Editing a nanobody against a Pseudomonas aeruginosa MBG domain-containing protein

Our target is an MBG domain-containing protein from Pseudomonas aeruginosa.

The target sequence, possibly a single domain of the protein: ALLNVIADAKTKVYGDADPSLTYQVSGLKNGDTAGAVLNGGSLSRVAGENVGVYGINQGDLALNSGNYDLSYQGNNLTSA

The starting nanobody, numbered sequentially like the target: EVQLVESGGGVVQPGGSLRLSCAASGSISSIVEMAWYRQAPGKQRELVALIKSDGTTQSADSVKGRFTISRVNAKDTVYLQMNSLRPEDTALYYCYMEDERGDWVTVYWGQGTLVTVSS

Predicted starting complex, target first:
């Protein structure tokens, strides 16, 4: 089955600490939870502190189940 | 925006106990799973214990019989009672929650609370 992971868009004010990187999951079957199917890994983002747009990458988030295929869709952290 | 806030971490001696707590700072309408993960230096984050909305729990083999996960049904709060602590339990402990809306699950992570087991 296809498991979709979509990163949430984030914003911050220049000089502030980064927000937590969060994501949404779809395609779970048979009452599985995202925690049971994924490995507890973290998203990451492109480095940089200047005002700008920084991609949010899959990081070390990965499947912990052979019953799914993972599709990751990134998003941006915008510093303004 | 919902944020998870952990508390209860600290330094304890081997054989000691700690109780971690985690509360959501916003409204989460349909929590389907709450959990605790941990990450020791040089290791990937690993599941410690989870509790589903139907009350079902699971624990990692390394903590079975020592750690107990629980939740307060009237609140978006989850606890981890950690007994008989060992040096290998030293890690940053993360709160985790899943909120289900339609076909989508939103995953929330806390910032982590440090547990150090050292003599």
């Amino acid at each position: 089955a296809l498991l979709n992971v979509i990163a949430d868009a984030k914003t911050k004010v220049y000089g502030d600490a980064d927000p937590s990187l969060t994501y949404q999951v779809s395609g779970l079957k048979n009452g599985d939870t995202a925690g049971a199917v994924l490995n507890g890994g973290s998203l990451s983002r492109v480095a940089g502190e200047n005002v700008g747009v920084y991609g949010i990458n899959q990081g070390d988030l990965a499947l912990n189940s052979g019953n799914y295929d993972l599709s990751y869709q990134g998003n941006n952290l915008t510093s303004a | 925006e919902v944020q998870l806030v952990e508390s209860g971490g600290g330094v304890v001696q081997p054989g000691g106990s700690l109780r971690l707590s985690c509360a959501a700072s916003g409204s989460i309408s349909s929590i389907v799973e709450m959990a605790w993960y941990r990450q020791a230096p040089g290791k990937q984050r690993e599941l410690v214990a989870l509790i589903k909305s139907d009350g079902t729990t699971q624990s990692a083999d390394s903590v079975k019989g020592r750690f107990t996960i629980s939740r307060v049904n009237a609140k978006d709060t989850v606890y981890l009672q950690m007994n008989s602590l060992r040096p290998e339990d030293t890690a940053l402990y993360y709160c985790y929650m899943e909120d289900e809306r339609g076909d989508w699950v939103t995953v929330y992570w806390g910032q982590g609370t440090l547990v150090t087991v050292s003599s």

Every structure and binding outcome here is a computed prediction, with no affinity measurement behind it.

We begin with a mutant carrying S30R, V32I and W104I. The binder's Ser30 and Val32, in CDR1, have no lasting hold on the target, while Trp104 in CDR3 lies across target Ile6, Gln24, Val25 and Ser26. The combination is predicted to be highly advantageous and becomes the current lead. Arg30 stays clear, Ile32 grazes target Thr33, and Ile104 keeps only target Gln24. In the framework, Arg45 gains a hydrogen bond to the target's Gly41 backbone and Trp109 bonds through its backbone to target Ser20, though some packing on target Gly35 and Gly40 is lost. The nanobody may be seated better, but we cannot credit any one edit.

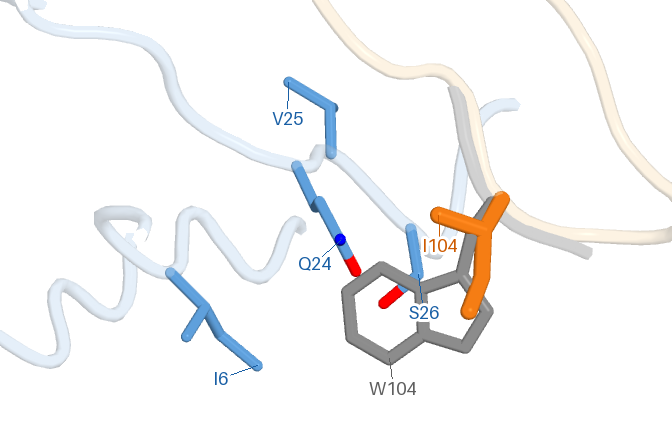
W104I beside target Ile6, Gln24, Val25 and Ser26, with the old side chain gray, the new one orange and the target's residues blue. Each close-up shows one of several predicted models, with close polar atoms joined by dashes; only those that persist from model to model count as bonds in the text.

Next come Y96N, E98I and V107L, all in CDR3. Tyr96 hydrogen-bonds to the target's Gly35 backbone. Glu98 rests against target Thr33 and Ala34 and bonds to the backbone of Ala34 and Gly35. Val107 lies against target Tyr23, with their backbones paired. Compared with the current lead, this mutant is predicted to be severely damaging. No reliable binding arrangement emerges, plausibly because isoleucine has no polar tip and asparagine lacks tyrosine's reach.

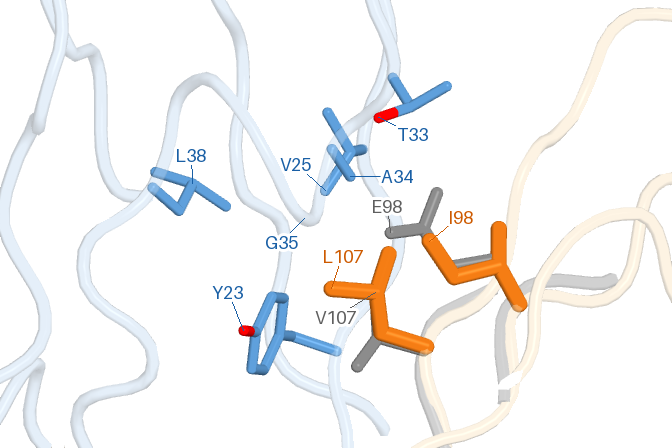
V107L and E98I near target Tyr23, Val25, Thr33, Ala34 and Gly35.

Y96L with E98D changes both side chains that bond to the target backbone at Ala34 and Gly35. The result is computed to be very unfavorable, and the nanobody cannot be placed with confidence. Aspartate keeps the charge but is a carbon shorter, and leucine has no hydroxyl, so either could be responsible.

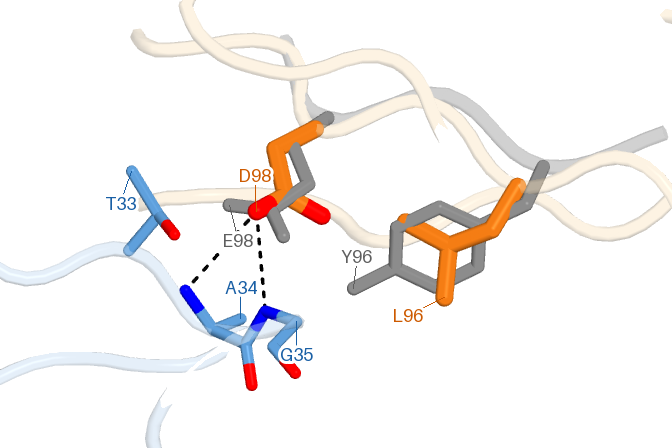
E98D and Y96L beside target Thr33, Ala34 and Gly35.

V107I adds a single carbon to the valine that sits against target Tyr23. It is predicted to destabilize the complex greatly. Ile107 keeps the backbone pairing and even reaches target Val25, but the binder's Trp109 loses its hydrogen bonds to target Ser20 and Tyr23. The extra bulk may shift the neighboring stretch of the nanobody, so an added contact can come at a price.

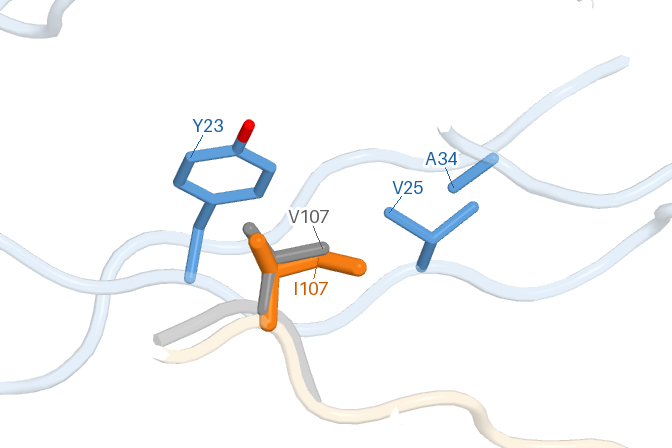
V107I among target Tyr23, Val25 and Ala34.

Now we pair Y96L with Y108K, replacing the tyrosine that bonds to target Gly35 and the CDR3 tyrosine that rests on target Thr22. This is predicted to be highly damaging. No dependable model of the complex results, and we cannot tell which aromatic ring is missed more.

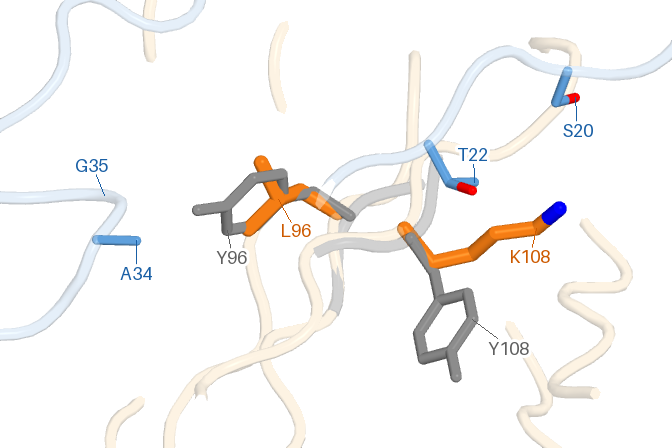
Y108K and Y96L near target Ser20, Thr22, Ala34 and Gly35.

The following mutant combines I32T, T106H and V107M. In the current lead, Ile32 brushes target Thr33, Thr106 leans on target Gln24, and Val107 pairs with target Tyr23. Together the edits are computed to be strongly unfavorable. Thr32 and His106 keep the same partners, while Met107 spreads over target Tyr23, Gln24 and Val25 but loses the backbone pairing. Binder Tyr37, Gln44 and Lys52 gain contacts, yet Trp109 loses its hydrogen bonds and Arg45 lets go of target Gly41. Extra side-chain contact apparently does not make up for disturbed backbone bonding.

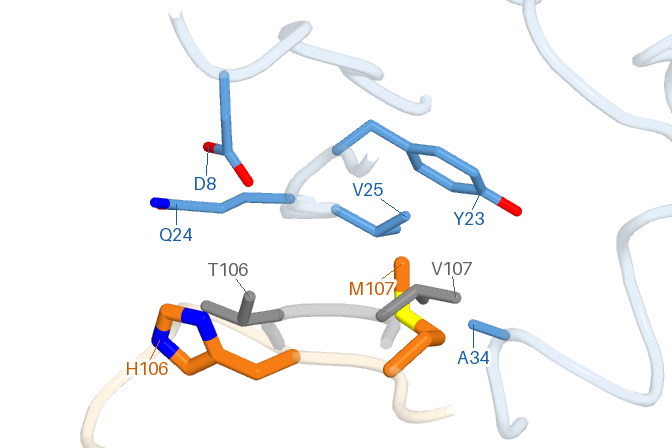
V107M and T106H near target Asp8, Tyr23, Gln24 and Val25.

We turn to I28V and S29P in CDR1, with T56R in CDR2. None of the original residues touches the target consistently. The mutant is predicted to be damaging. The replacements stay off the target too, so the contacts offer no explanation, although proline could alter the shape of its loop.

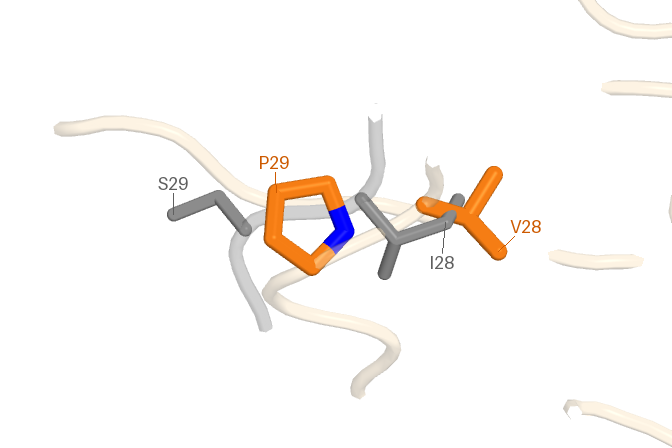
I28V and S29P, with no target residue close enough to draw.

V107T swaps a methyl for a hydroxyl in the valine facing target Tyr23. This is predicted to destabilize the complex severely. Thr107 keeps the pairing and packing and adds a hydrogen bond to the Tyr23 backbone, and binder Tyr96 settles against target Gly35. But Trp109 again loses its bonds to target Ser20 and Tyr23. Since threonine is about the size of valine, this site seems sensitive to polarity as well as bulk.

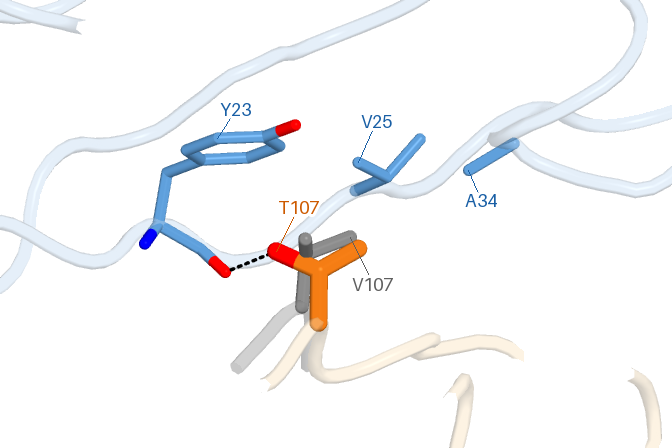
V107T among target Tyr23, Val25 and Ala34.

With I32Q, a polar amide replaces the isoleucine that just reaches target Thr33. The edit is computed to be very unfavorable. Gln32 makes the same faint contact, which leaves the result unexplained. Perhaps isoleucine helps hold CDR1 in shape.

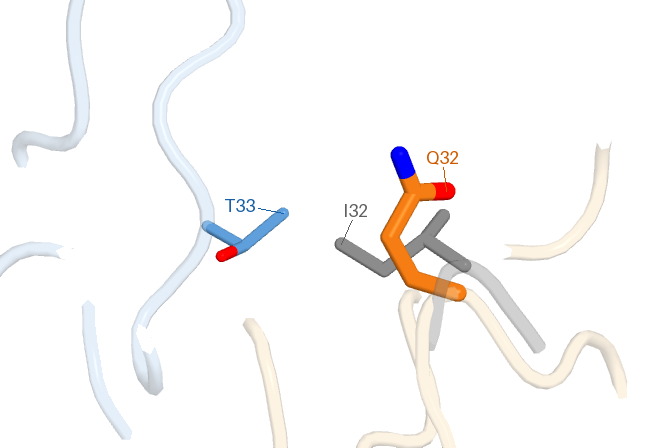
I32Q next to target Thr33.

Y108Q changes only the tyrosine lying on target Thr22. We find it predicted to be severely damaging. Gln108 scarcely reaches Thr22, and although binder Tyr96 gains packing on target Gly35, the losses spread: Thr106 comes off target Gln24, Trp109 off Ser20 and Arg45 off Gly41. The broad ring may steady this whole stretch against the target.

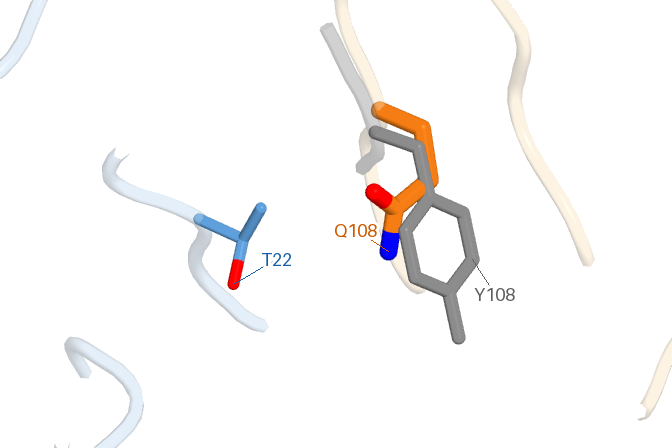
Y108Q next to target Thr22.

Y96W and Y108H put other aromatic rings in place of the tyrosines contacting target Gly35 and Thr22, respectively. The pair is predicted to destabilize the complex greatly, and no trustworthy pose is found. Being aromatic is apparently not enough at one or both sites, perhaps because the size of the ring or the placement of its polar group matters.

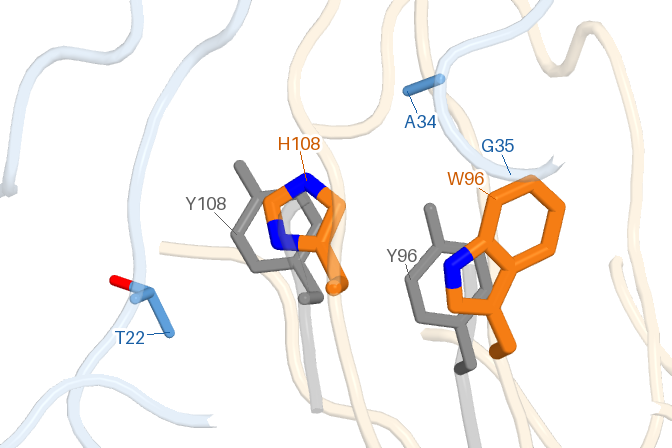
Y96W and Y108H near target Thr22, Ala34 and Gly35.

I104Y puts a ring where the current lead's isoleucine touches target Gln24. This is computed to be unfavorable. Tyr104 reaches both Gln24 and Ser26 of the target, but binder Thr106 loses its packing on Gln24. A compact side chain may leave its neighbor more room, which would also fit the earlier gain when tryptophan was among the residues replaced.

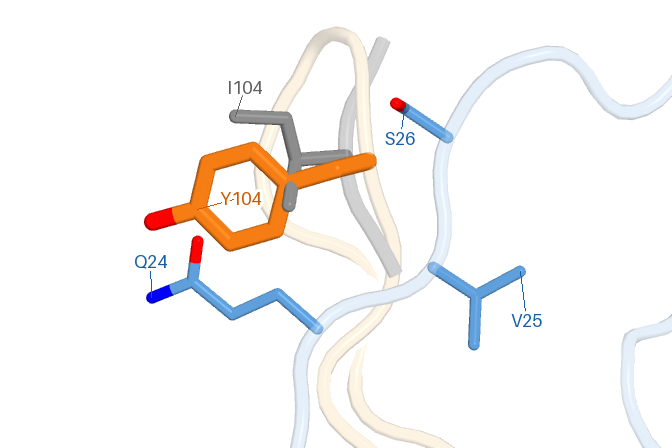
I104Y beside target Gln24, Val25 and Ser26.

R101N removes a positive charge from a CDR3 position with no persistent target contact. The edit is predicted to be advantageous, and this mutant becomes the current lead. Asn101 does not engage the target either, so the contacts cannot tell us why. Asparagine often suits turns, and it may help the loop adopt its bound shape.

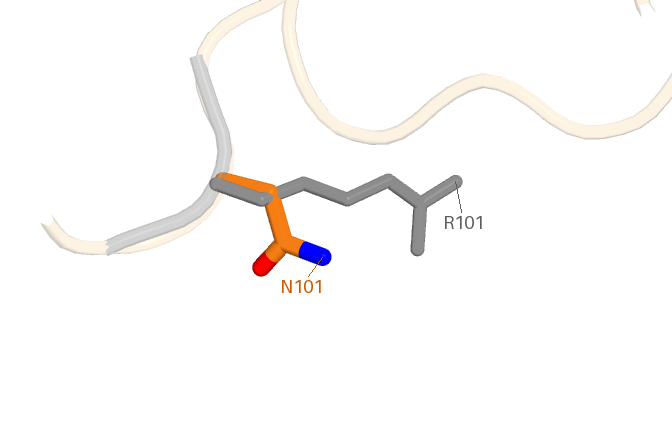
R101N, with no target residue near enough to show.

E98L replaces the glutamate that nestles against target Thr33 and Ala34 and bonds to the backbone of Ala34 and Gly35. It is computed to be strongly unfavorable, leaving no credible bound pose. Here position 98 changes alone, and the likely lesson is that its carboxylate is an anchor. Backbone NH groups at the end of a helix welcome such an acceptor, and leucine offers none.

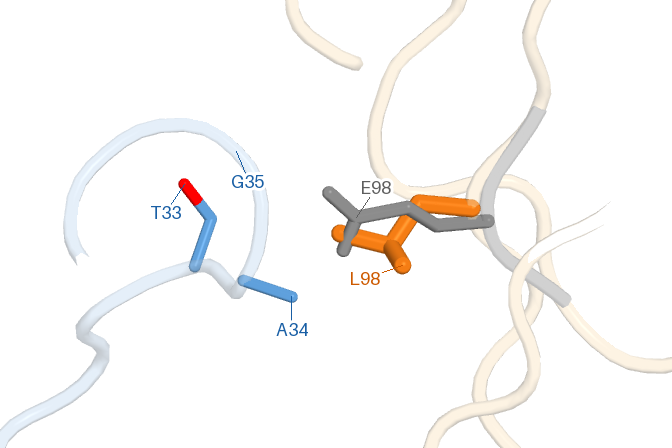
E98L beside target Thr33, Ala34 and Gly35.

I32F enlarges the residue that skims target Thr33. The prediction is that it destabilizes the complex greatly. Phe32 actually packs more fully on Thr33, so the contacts do not account for the loss. Taken with the glutamine mutant, this suggests that CDR1 needs a modest, branched hydrophobic residue here.

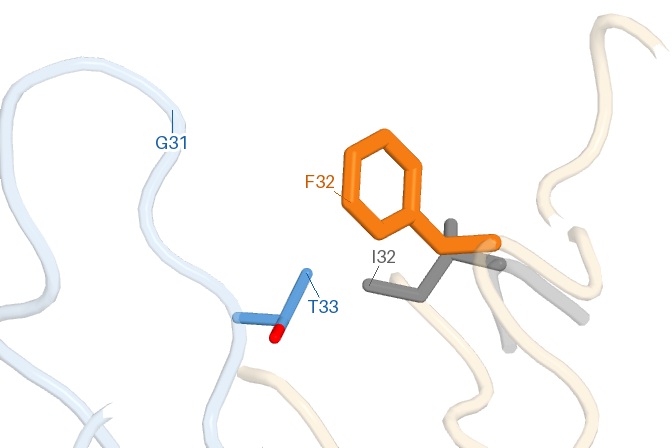
I32F near target Gly31 and Thr33.

Another mutant joins I28V with K52L. Ile28 has no regular target partner, and Lys52 in CDR2 lightly touches target Thr33. The pair is predicted to stabilize the complex, and both edits enter the current lead. Val28 stays away and Leu52 still only grazes Thr33. Elsewhere, binder Gly110 gains a backbone hydrogen bond to target Ser20, while binder Glu33 loses its packing on target Thr33. A small change in seating may be responsible. I28V also appeared in an unfavorable mutant, but it is never tested alone, so we cannot divide the credit.

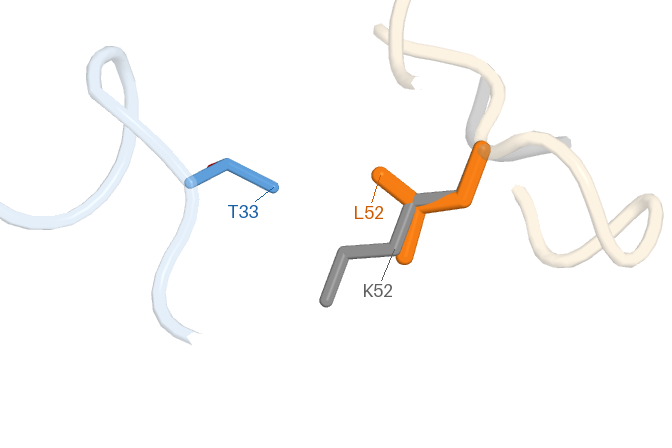
K52L next to target Thr33.

Y108R puts a long, charged side chain in place of the ring on target Thr22. Against the current lead, it is predicted to be damaging. Arg108 makes only glancing contact with Thr22, and a new hydrogen bond from binder Thr106 to target Gln24 apparently does not compensate. As with glutamine, a flexible polar chain seems a poor substitute for a flat ring.

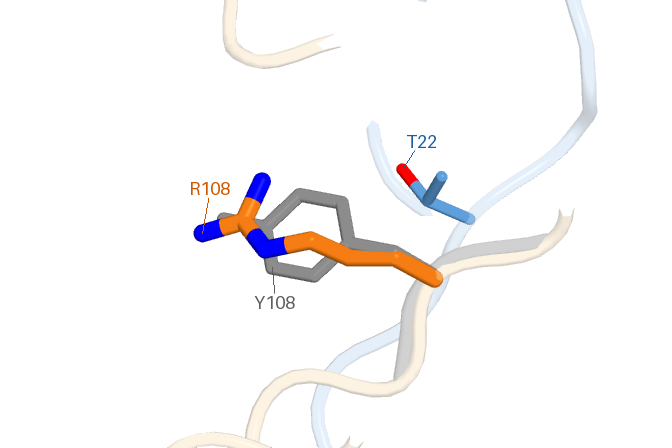
Y108R next to target Thr22.

V107T and Y108D together alter the neighbors that hold target Tyr23 and Thr22. This mutant is computed to be very unfavorable. The nanobody moves to a different pose, with the Thr107 backbone bonded to target Ser42 and Asp108 just brushing that residue. Making both positions polar probably removes too much of the packing that keeps the strands aligned.

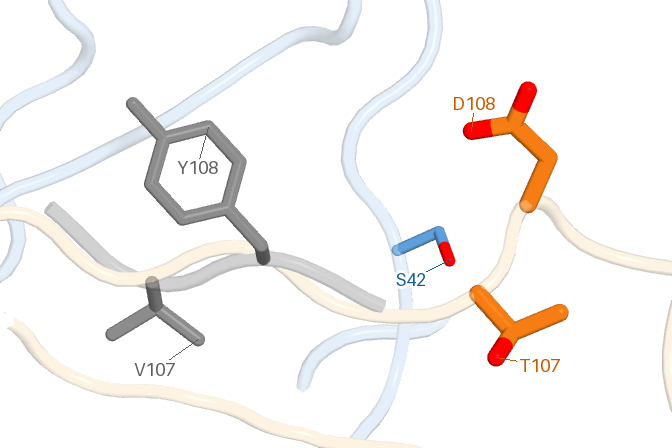
V107T and Y108D near target Ser42, with the old binder laid onto the new pose.

E33D and Y96G shorten the binder's CDR1 glutamate, which hydrogen-bonds to target Thr33, and remove the side chain that bonds to target Gly35. The combination is predicted to be severely damaging. No convincing placement is found. Both hydrogen bonds may be lost, and glycine could also loosen the base of CDR3.

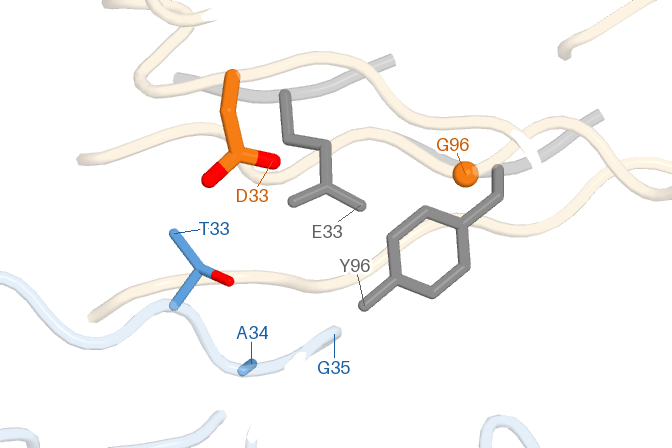
E33D and Y96G beside target Thr33, Ala34 and Gly35.

The best design overall is therefore the lead carrying I28V, S30R, V32I, K52L, R101N and W104I. Its interface is modelled with confidence, and it is predicted to be highly advantageous compared with the start.

Its sequence is: EVQLVESGGGVVQPGGSLRLSCAASGSVSRIIEMAWYRQAPGKQRELVALILSDGTTQSADSVKGRFTISRVNAKDTVYLQMNSLRPEDTALYYCYMEDENGDIVTVYWGQGTLVTVSS

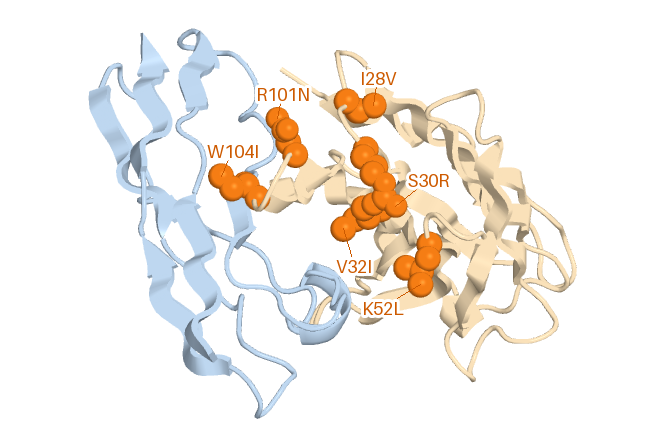
The final complex, with the target pale blue, the binder pale orange and the side chains that differ from the start as orange spheres.

So what does this target want? The predictions favor a CDR3 that runs alongside its strand, with binder Val105 and Val107 pairing their backbones with target Val25 and Tyr23. They favor small, nonpolar valine at 107, tyrosine at 108 over target Thr22, and compact isoleucine at 104 against target Gln24. At the target's short helix, they favor Glu98 bonding to the backbone of Ala34 and Gly35. Binder Tyr96 and Glu33 look worth keeping as hydrogen-bond partners for target Gly35 and Thr33, although neither is changed alone.

The framework contributes too. In the model, binder Tyr37 and Arg45 cover the target loop from Gly40 to Ser42, Trp109 holds target Ser20 and Tyr23, Gly110 and Gln111 bond to target Ser20 and Asp18, and Glu1 forms a salt bridge with target Lys10.

The predictions argue against extra bulk or polarity at binder positions 32 and 107, a hydrophobic residue at 98, a flexible polar chain at 108, and any added contact that disturbs Trp109. They favor leaving the central anchors intact and tuning the margins, including positions such as 101 that make no steady contact with the target.